Researcher: The target, a MADS-box domain-containing protein from flowering plants (Mesangiospermae), offers hydrophobic strands and helices bordered by charges. How does an 84-residue minibinder cover the greasy surface while satisfying the polar groups around it?

Target sequence: MGRKKLPMRRIENPTSRQATYAKRKDGIFKKANELSILCDTDVALIMFSPTGRLTSFSSTGRVEDIFLRFVDRPDELRGGYVCRLSLVF

Starting binder: EEVEIDLEALNISSDEDLESIGLKVIRYFLRGRKDVERVYAYEREGNTYIFAIRFKDGNEVPITVIVKRLDGFIIIIFIFKRKR

Modelled complex:
Amino acid sequence: MGRKKLPMRRIENPTSRQATYAKRKDGIFKKANELSILCDTDVALIMFSPTGRLTSFSSTGRVEDIFLRFVDRPDELRGGYVCRLSLVF
Amino acid sequence: EEVEIDLEALNISSDEDLESIGLKVIRYFLRGRKDVERVYAYEREGNTYIFAIRFKDGNEVPITVIVKRLDGFIIIIFIFKRKR
Repeated sequence: MGRKKLPMRRIENPTSRQATYAKRKDGIFKKANELSILCDTDVALIMFSPTGRLTSFSSTGRVEDIFLRFVDRPDELRGGYVCRLSLVF
Repeated sequence: EEVEIDLEALNISSDEDLESIGLKVIRYFLRGRKDVERVYAYEREGNTYIFAIRFKDGNEVPITVIVKRLDGFIIIIFIFKRKR
């Protein structure tokens, strides 16, 4: 049981990395909500780093479940068009 | 509530193009389906993609998705038109 092994690299940036991630996530969620209201849409968000294995999702439910329910809607309920989203992001 | 995605199953590399990333995530969500024929990119404007899901019965479902890199993160936003 002799000693604790801590990854110094992770400790070196814990507060800065956590604060940057939280601020980025909040900003993106705010924009997604604005988009949802502006275009009368439901939105589901994924945010991740391919190398860091970080993920983040909308709090309105599981993204995968929301996706699958949309795919299974009858054609008249799905709509194939969304407003121009590049103006928001 | 947040939900974990199996990033290893997605096999996304850091330099992979955004269209491929969008396709991989959609295919991952559809992984348990037996009625899907193919998934492909139908249209792109900037960071906004329209992907199409083709089913074996001939039906196609368009999905509007924003796929973007920001500060080393990959952001994917699925846009679902509400029922009215």

Modeller: It begins by pairing its fourth strand with a target strand and resting its helix against a target helix. The structures and binding effects here are computed estimates, untested by experiment.

Researcher: What happens with binder Leu70 to Asp and Ile77 to Leu?

Modeller: This variant is predicted to bind better and becomes the baseline. Leu70 merely rests against target Arg24, whereas Asp forms a salt bridge with it. Leu77 keeps the contacts with target Leu45 and Phe89 and adds Val43. Charge pairing and fuller packing could each contribute.

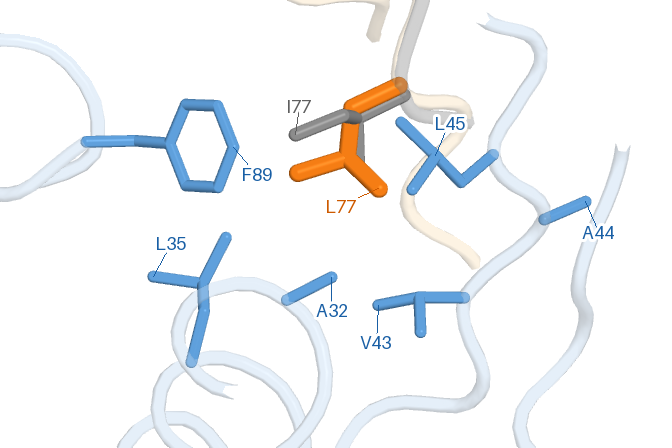
Ile77 to Leu near target Val43, Leu45 and Phe89, with the old side chain gray, the new one orange and target residues blue. Only one of the repeated predictions is pictured each time, with dashes for its possible hydrogen bonds; the text counts only contacts that most of the models share.

Researcher: Next, Ile26 to Val in the helix and Arg84 to Lys at the tail?

Modeller: Computed binding goes up, and both replacements join the baseline. Their own contacts don't explain it: position 26 loses target Phe67, and position 84 its salt bridge to target Asp40. The benefit may be indirect, as binder Arg33, Ile53 and Pro62 gain contacts with target Val71, Phe70 and Gly80, respectively.

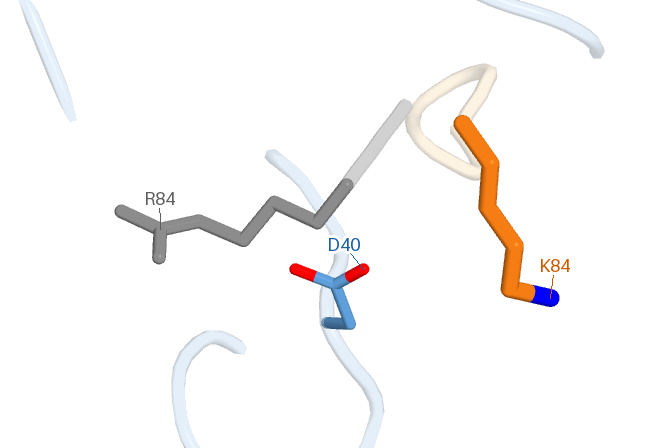
Arg84 to Lys beside target Asp40.

Researcher: What about Ile63 to Glu with Lys81 to Met?

Modeller: That is a far poorer predicted binder. The pose shifts, and strand position 63 leaves target Phe67 and Phe70 for Val82 and a salt bridge with target Arg84. Met81 lacks the lysine's hydrogen bonds to the backbone of target Cys39 and Arg78. A charge probably suits that aromatic patch badly.

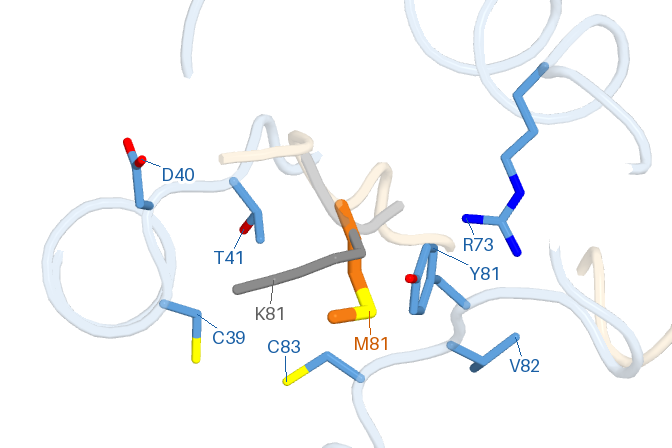
Lys81 to Met among target Cys39, Thr41 and Tyr81.

Researcher: And Glu4 to Arg with Lys68 to Gln?

Modeller: The pair is expected to reduce affinity sharply. Loop position 4 has no lasting target contact either way. Gln68, on the third strand, still touches target Phe89 but loses the hydrogen bond to its backbone, which hardly explains so large a drop.

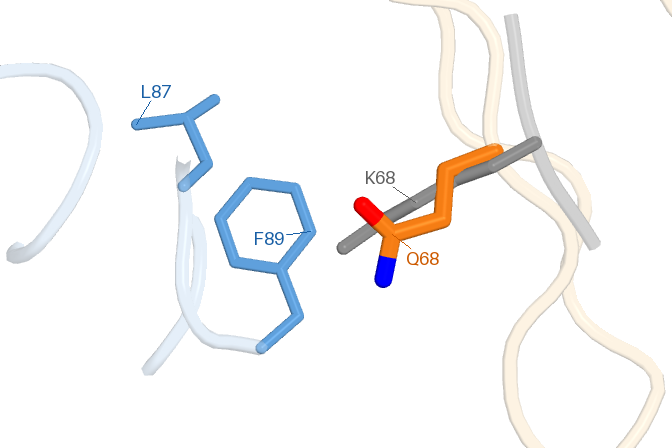
Lys68 to Gln near target Leu87 and Phe89.

Researcher: How do Ile76 to Val and Arg82 to Lys fare?

Modeller: Computed binding goes down. Val76 preserves strand pairing, but the shorter side chain no longer packs against target Ile46 and Phe48. In the tail, Lys82 keeps the salt bridge to target Asp40 while losing the one to Asp42 and the backbone hydrogen bonds to Asp40 and Thr41.

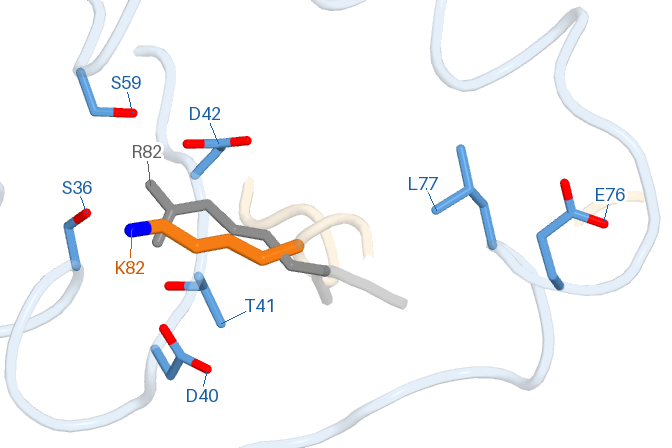
Arg82 to Lys near target Asp40, Thr41 and Asp42.

Researcher: Suppose Arg82 to Lys comes with Leu10 to Ile instead.

Modeller: This variant is also predicted to bind worse. Loop residue 10 slips off target Phe48, and Lys82 gives up the same bonds. Arginine's broad guanidinium group may bridge two acids better than lysine can, though neither variant isolates that replacement.

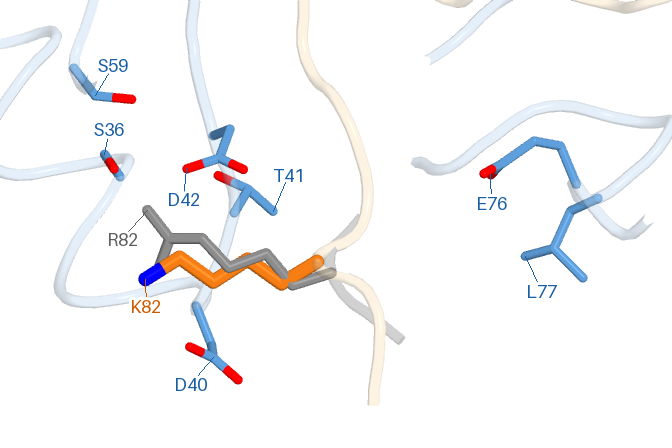
Arg82 to Lys beside target Asp40 and Asp42.

Researcher: What of Lys68 to Gln with Phe73 to Ile?

Modeller: The combination is computed to be unfavorable. Here Gln68 retains its hydrogen bond to target Phe89. Ile73, at the start of the fourth strand, keeps target Tyr21, Arg24 and Pro50 but loses Met47 and Ser49, suggesting that the ring fills this site better.

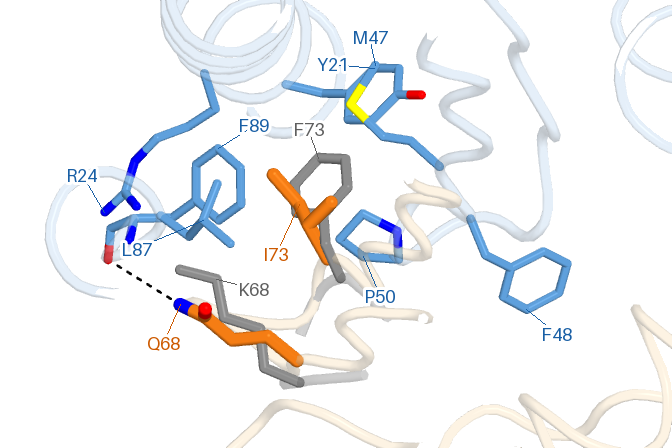
Phe73 to Ile and Lys68 to Gln, with target Tyr21, Arg24, Met47 and Phe89.

Researcher: Around the helix, Phe29 to Asn and Arg31 to Lys?

Modeller: Computed binding falls steeply. Phe29 spans target Ile46, Val63, Glu64 and Phe67, while the small, polar Asn reaches only Phe67. Lys31 also drops the arginine's salt bridge to target Glu64, so both packing and charge pairing are lost.

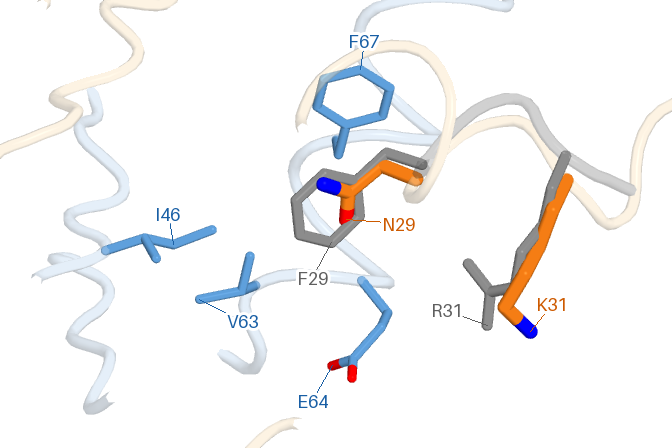
Phe29 to Asn and Arg31 to Lys, with target Ile46, Val63, Glu64 and Phe67.

Researcher: How about Leu30 to Ile and Phe78 to Val?

Modeller: The variant is predicted to bind much worse. Helix position 30 only grazes the target with either side chain. Val78 maintains strand pairing and touches target Phe67, but loses the ring's packing against target Ala44 and Ile46, probably leaving a gap.

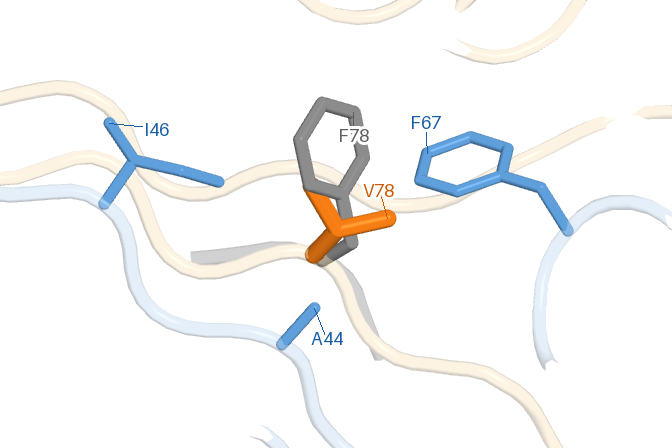
Phe78 to Val near target Ala44, Ile46 and Phe67.

Researcher: And Leu77 to Phe with Phe78 to Gly?

Modeller: It is a much poorer predicted binder, with no reliable placement on the target, so its contacts are unknown. Phe77 might crowd the space by target Val43 and Leu45, while glycine removes a ring and could loosen the strand.

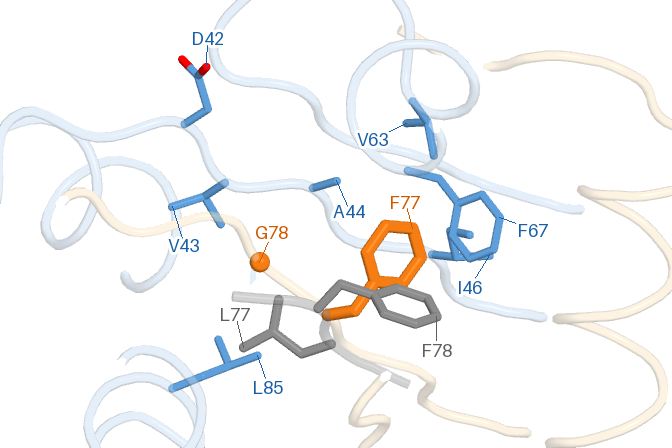
Leu77 to Phe and Phe78 to Gly, with target Val43, Ala44, Ile46 and Phe67.

Researcher: What do Phe55 to Met and Phe78 to Pro do?

Modeller: They are computed to be strongly unfavorable. The binder shifts, though Met55, on the second strand, still meets target Val71. Pro78 loses contact with target Ile46 and the backbone hydrogen bond to Ala44. Proline has no amide hydrogen to donate, which plausibly disrupts the shared sheet.

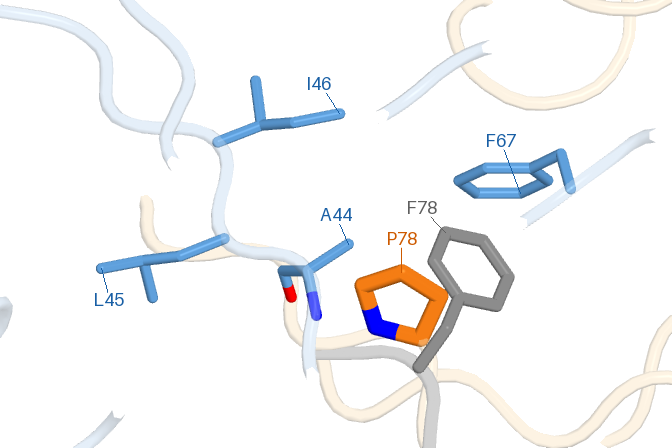
Phe78 to Pro near target Ala44, Ile46 and Phe67.

Researcher: Take Pro62 to Ser with Lys81 to Val.

Modeller: These replacements are expected to reduce affinity. Pro62 nestles against target Gly79 and Gly80 and makes a backbone hydrogen bond to the latter, while Ser only brushes them. Val81 keeps target Tyr81 but trades hydrogen bonds with Cys39 and Arg78 for one with Thr41. Both may weaken the hold on the target's glycine-containing loop.

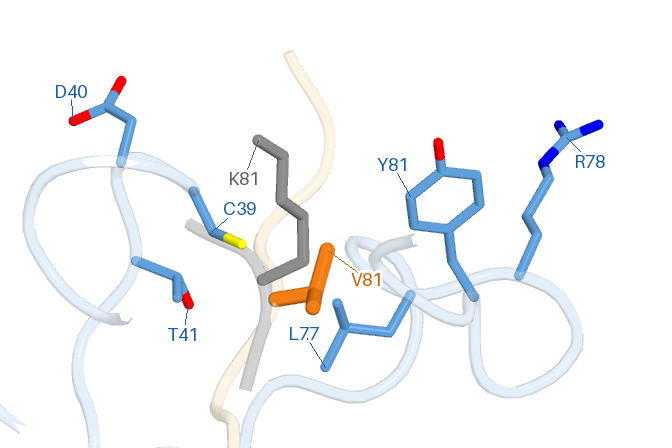
Lys81 to Val among target Cys39, Thr41, Arg78 and Tyr81.

Researcher: And Gly72 to Ala with Lys81 to Gly?

Modeller: That is a poorer predicted binder than the baseline. Turn position 72 has only faint contact near target Phe48 and Pro50, before and after. Gly81 gives up the hydrogen bonds and the packing on target Tyr81, and its flexibility may loosen the strand's end.

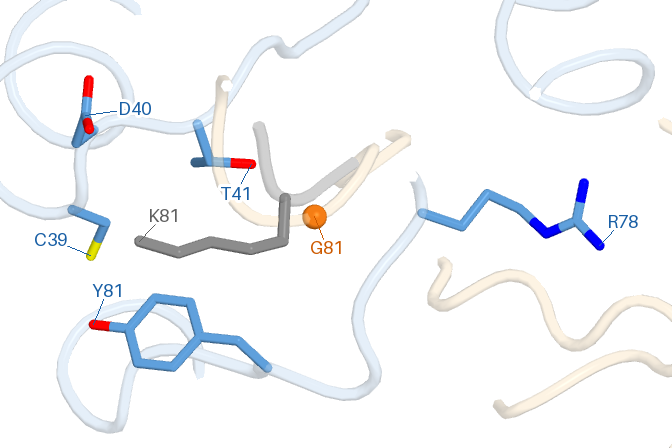
Lys81 to Gly near target Cys39, Arg78 and Tyr81.

Researcher: What about Phe29 to Ile with Arg31 to Lys?

Modeller: Computed binding drops a long way. Like Asn, Ile29 touches only target Phe67, and the salt bridge to target Glu64 is again missing. Hydrophobicity alone does not restore the ring's reach, but Lys31 is in both variants and may share the cost.

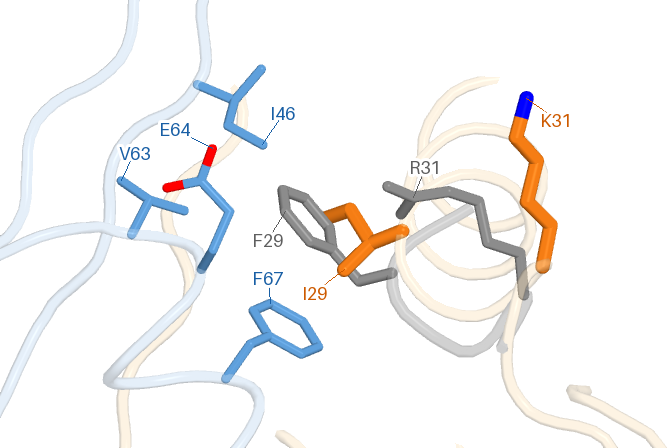
Phe29 to Ile and Arg31 to Lys, with target Ile46, Val63, Glu64 and Phe67.

Researcher: How does Ile74 to Val do with Phe78 to Val?

Modeller: This variant is predicted to bind far worse. Val74 keeps both strand pairing and packing with target Phe48, whereas Val78 again loses packing on target Ala44 and Ile46. The repeated pattern points toward the missing ring, although position 78 never changes alone.

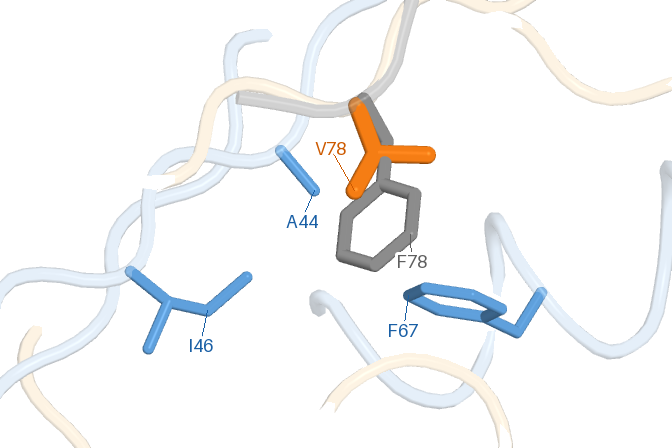
Phe78 to Val facing target Ala44, Ile46 and Phe67.

Researcher: And Val61 to Pro with Ile66 to Val?

Modeller: Together they are expected to reduce affinity greatly, and no dependable pose emerges. In the baseline, Val61 touches target Phe70, and Ile66 meets target Ser86 and Phe89. Proline might distort the binder's third strand, and Val66 has less reach, but both reasons are conjecture.

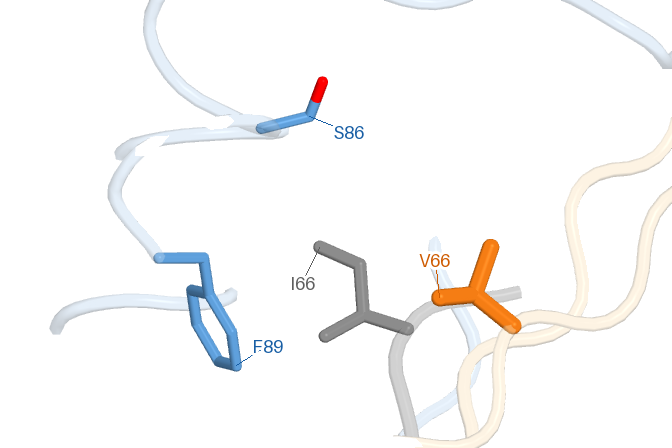
Ile66 to Val near target Ser86 and Phe89, with the variant overlaid on the baseline pose.

Researcher: Which design comes out best overall?

Modeller: The one carrying Leu70 to Asp, Ile77 to Leu, Ile26 to Val and Arg84 to Lys. It is predicted to bind far better than the start, with a confidently modelled interface.

Final binder: EEVEIDLEALNISSDEDLESIGLKVVRYFLRGRKDVERVYAYEREGNTYIFAIRFKDGNEVPITVIVKRDDGFIIILFIFKRKK

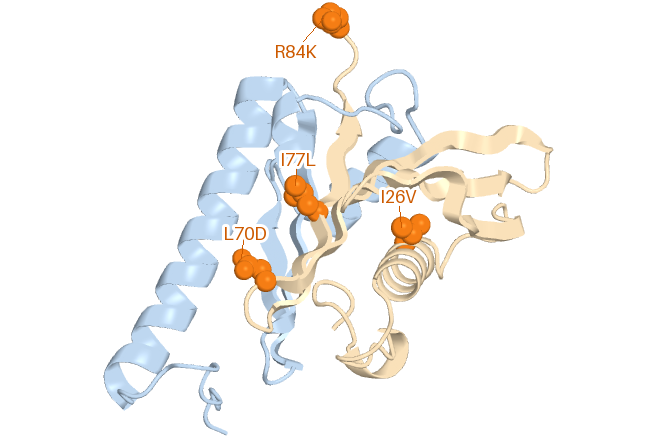
The whole final complex, with the target pale blue, the binder pale orange and side chains that differ from the start as orange spheres.

Researcher: So what does this target want from a binder?

Modeller: The predictions favor an unbroken strand paired with the target through binder positions 74, 76, 78 and 80. They favor aromatic rings at binder 29 and 78 over target Ile46 and Phe67, and at binder 73 by target Met47. Aliphatic side chains suit binder 63, 76 and 77, with Pro62 and Lys81 holding the target loop around Gly80.

At the rim, they favor complementary charges: binder Asp70 for target Arg24, binder Arg31 for target Glu64, and binder Arg82 for target Asp40 and Asp42. Since replacements come in pairs, each preference is an inference. The models argue against shrinking the rings, swapping those arginines for lysine, placing a charge against target Phe67 and Phe70, or putting glycine or proline into the pairing strand.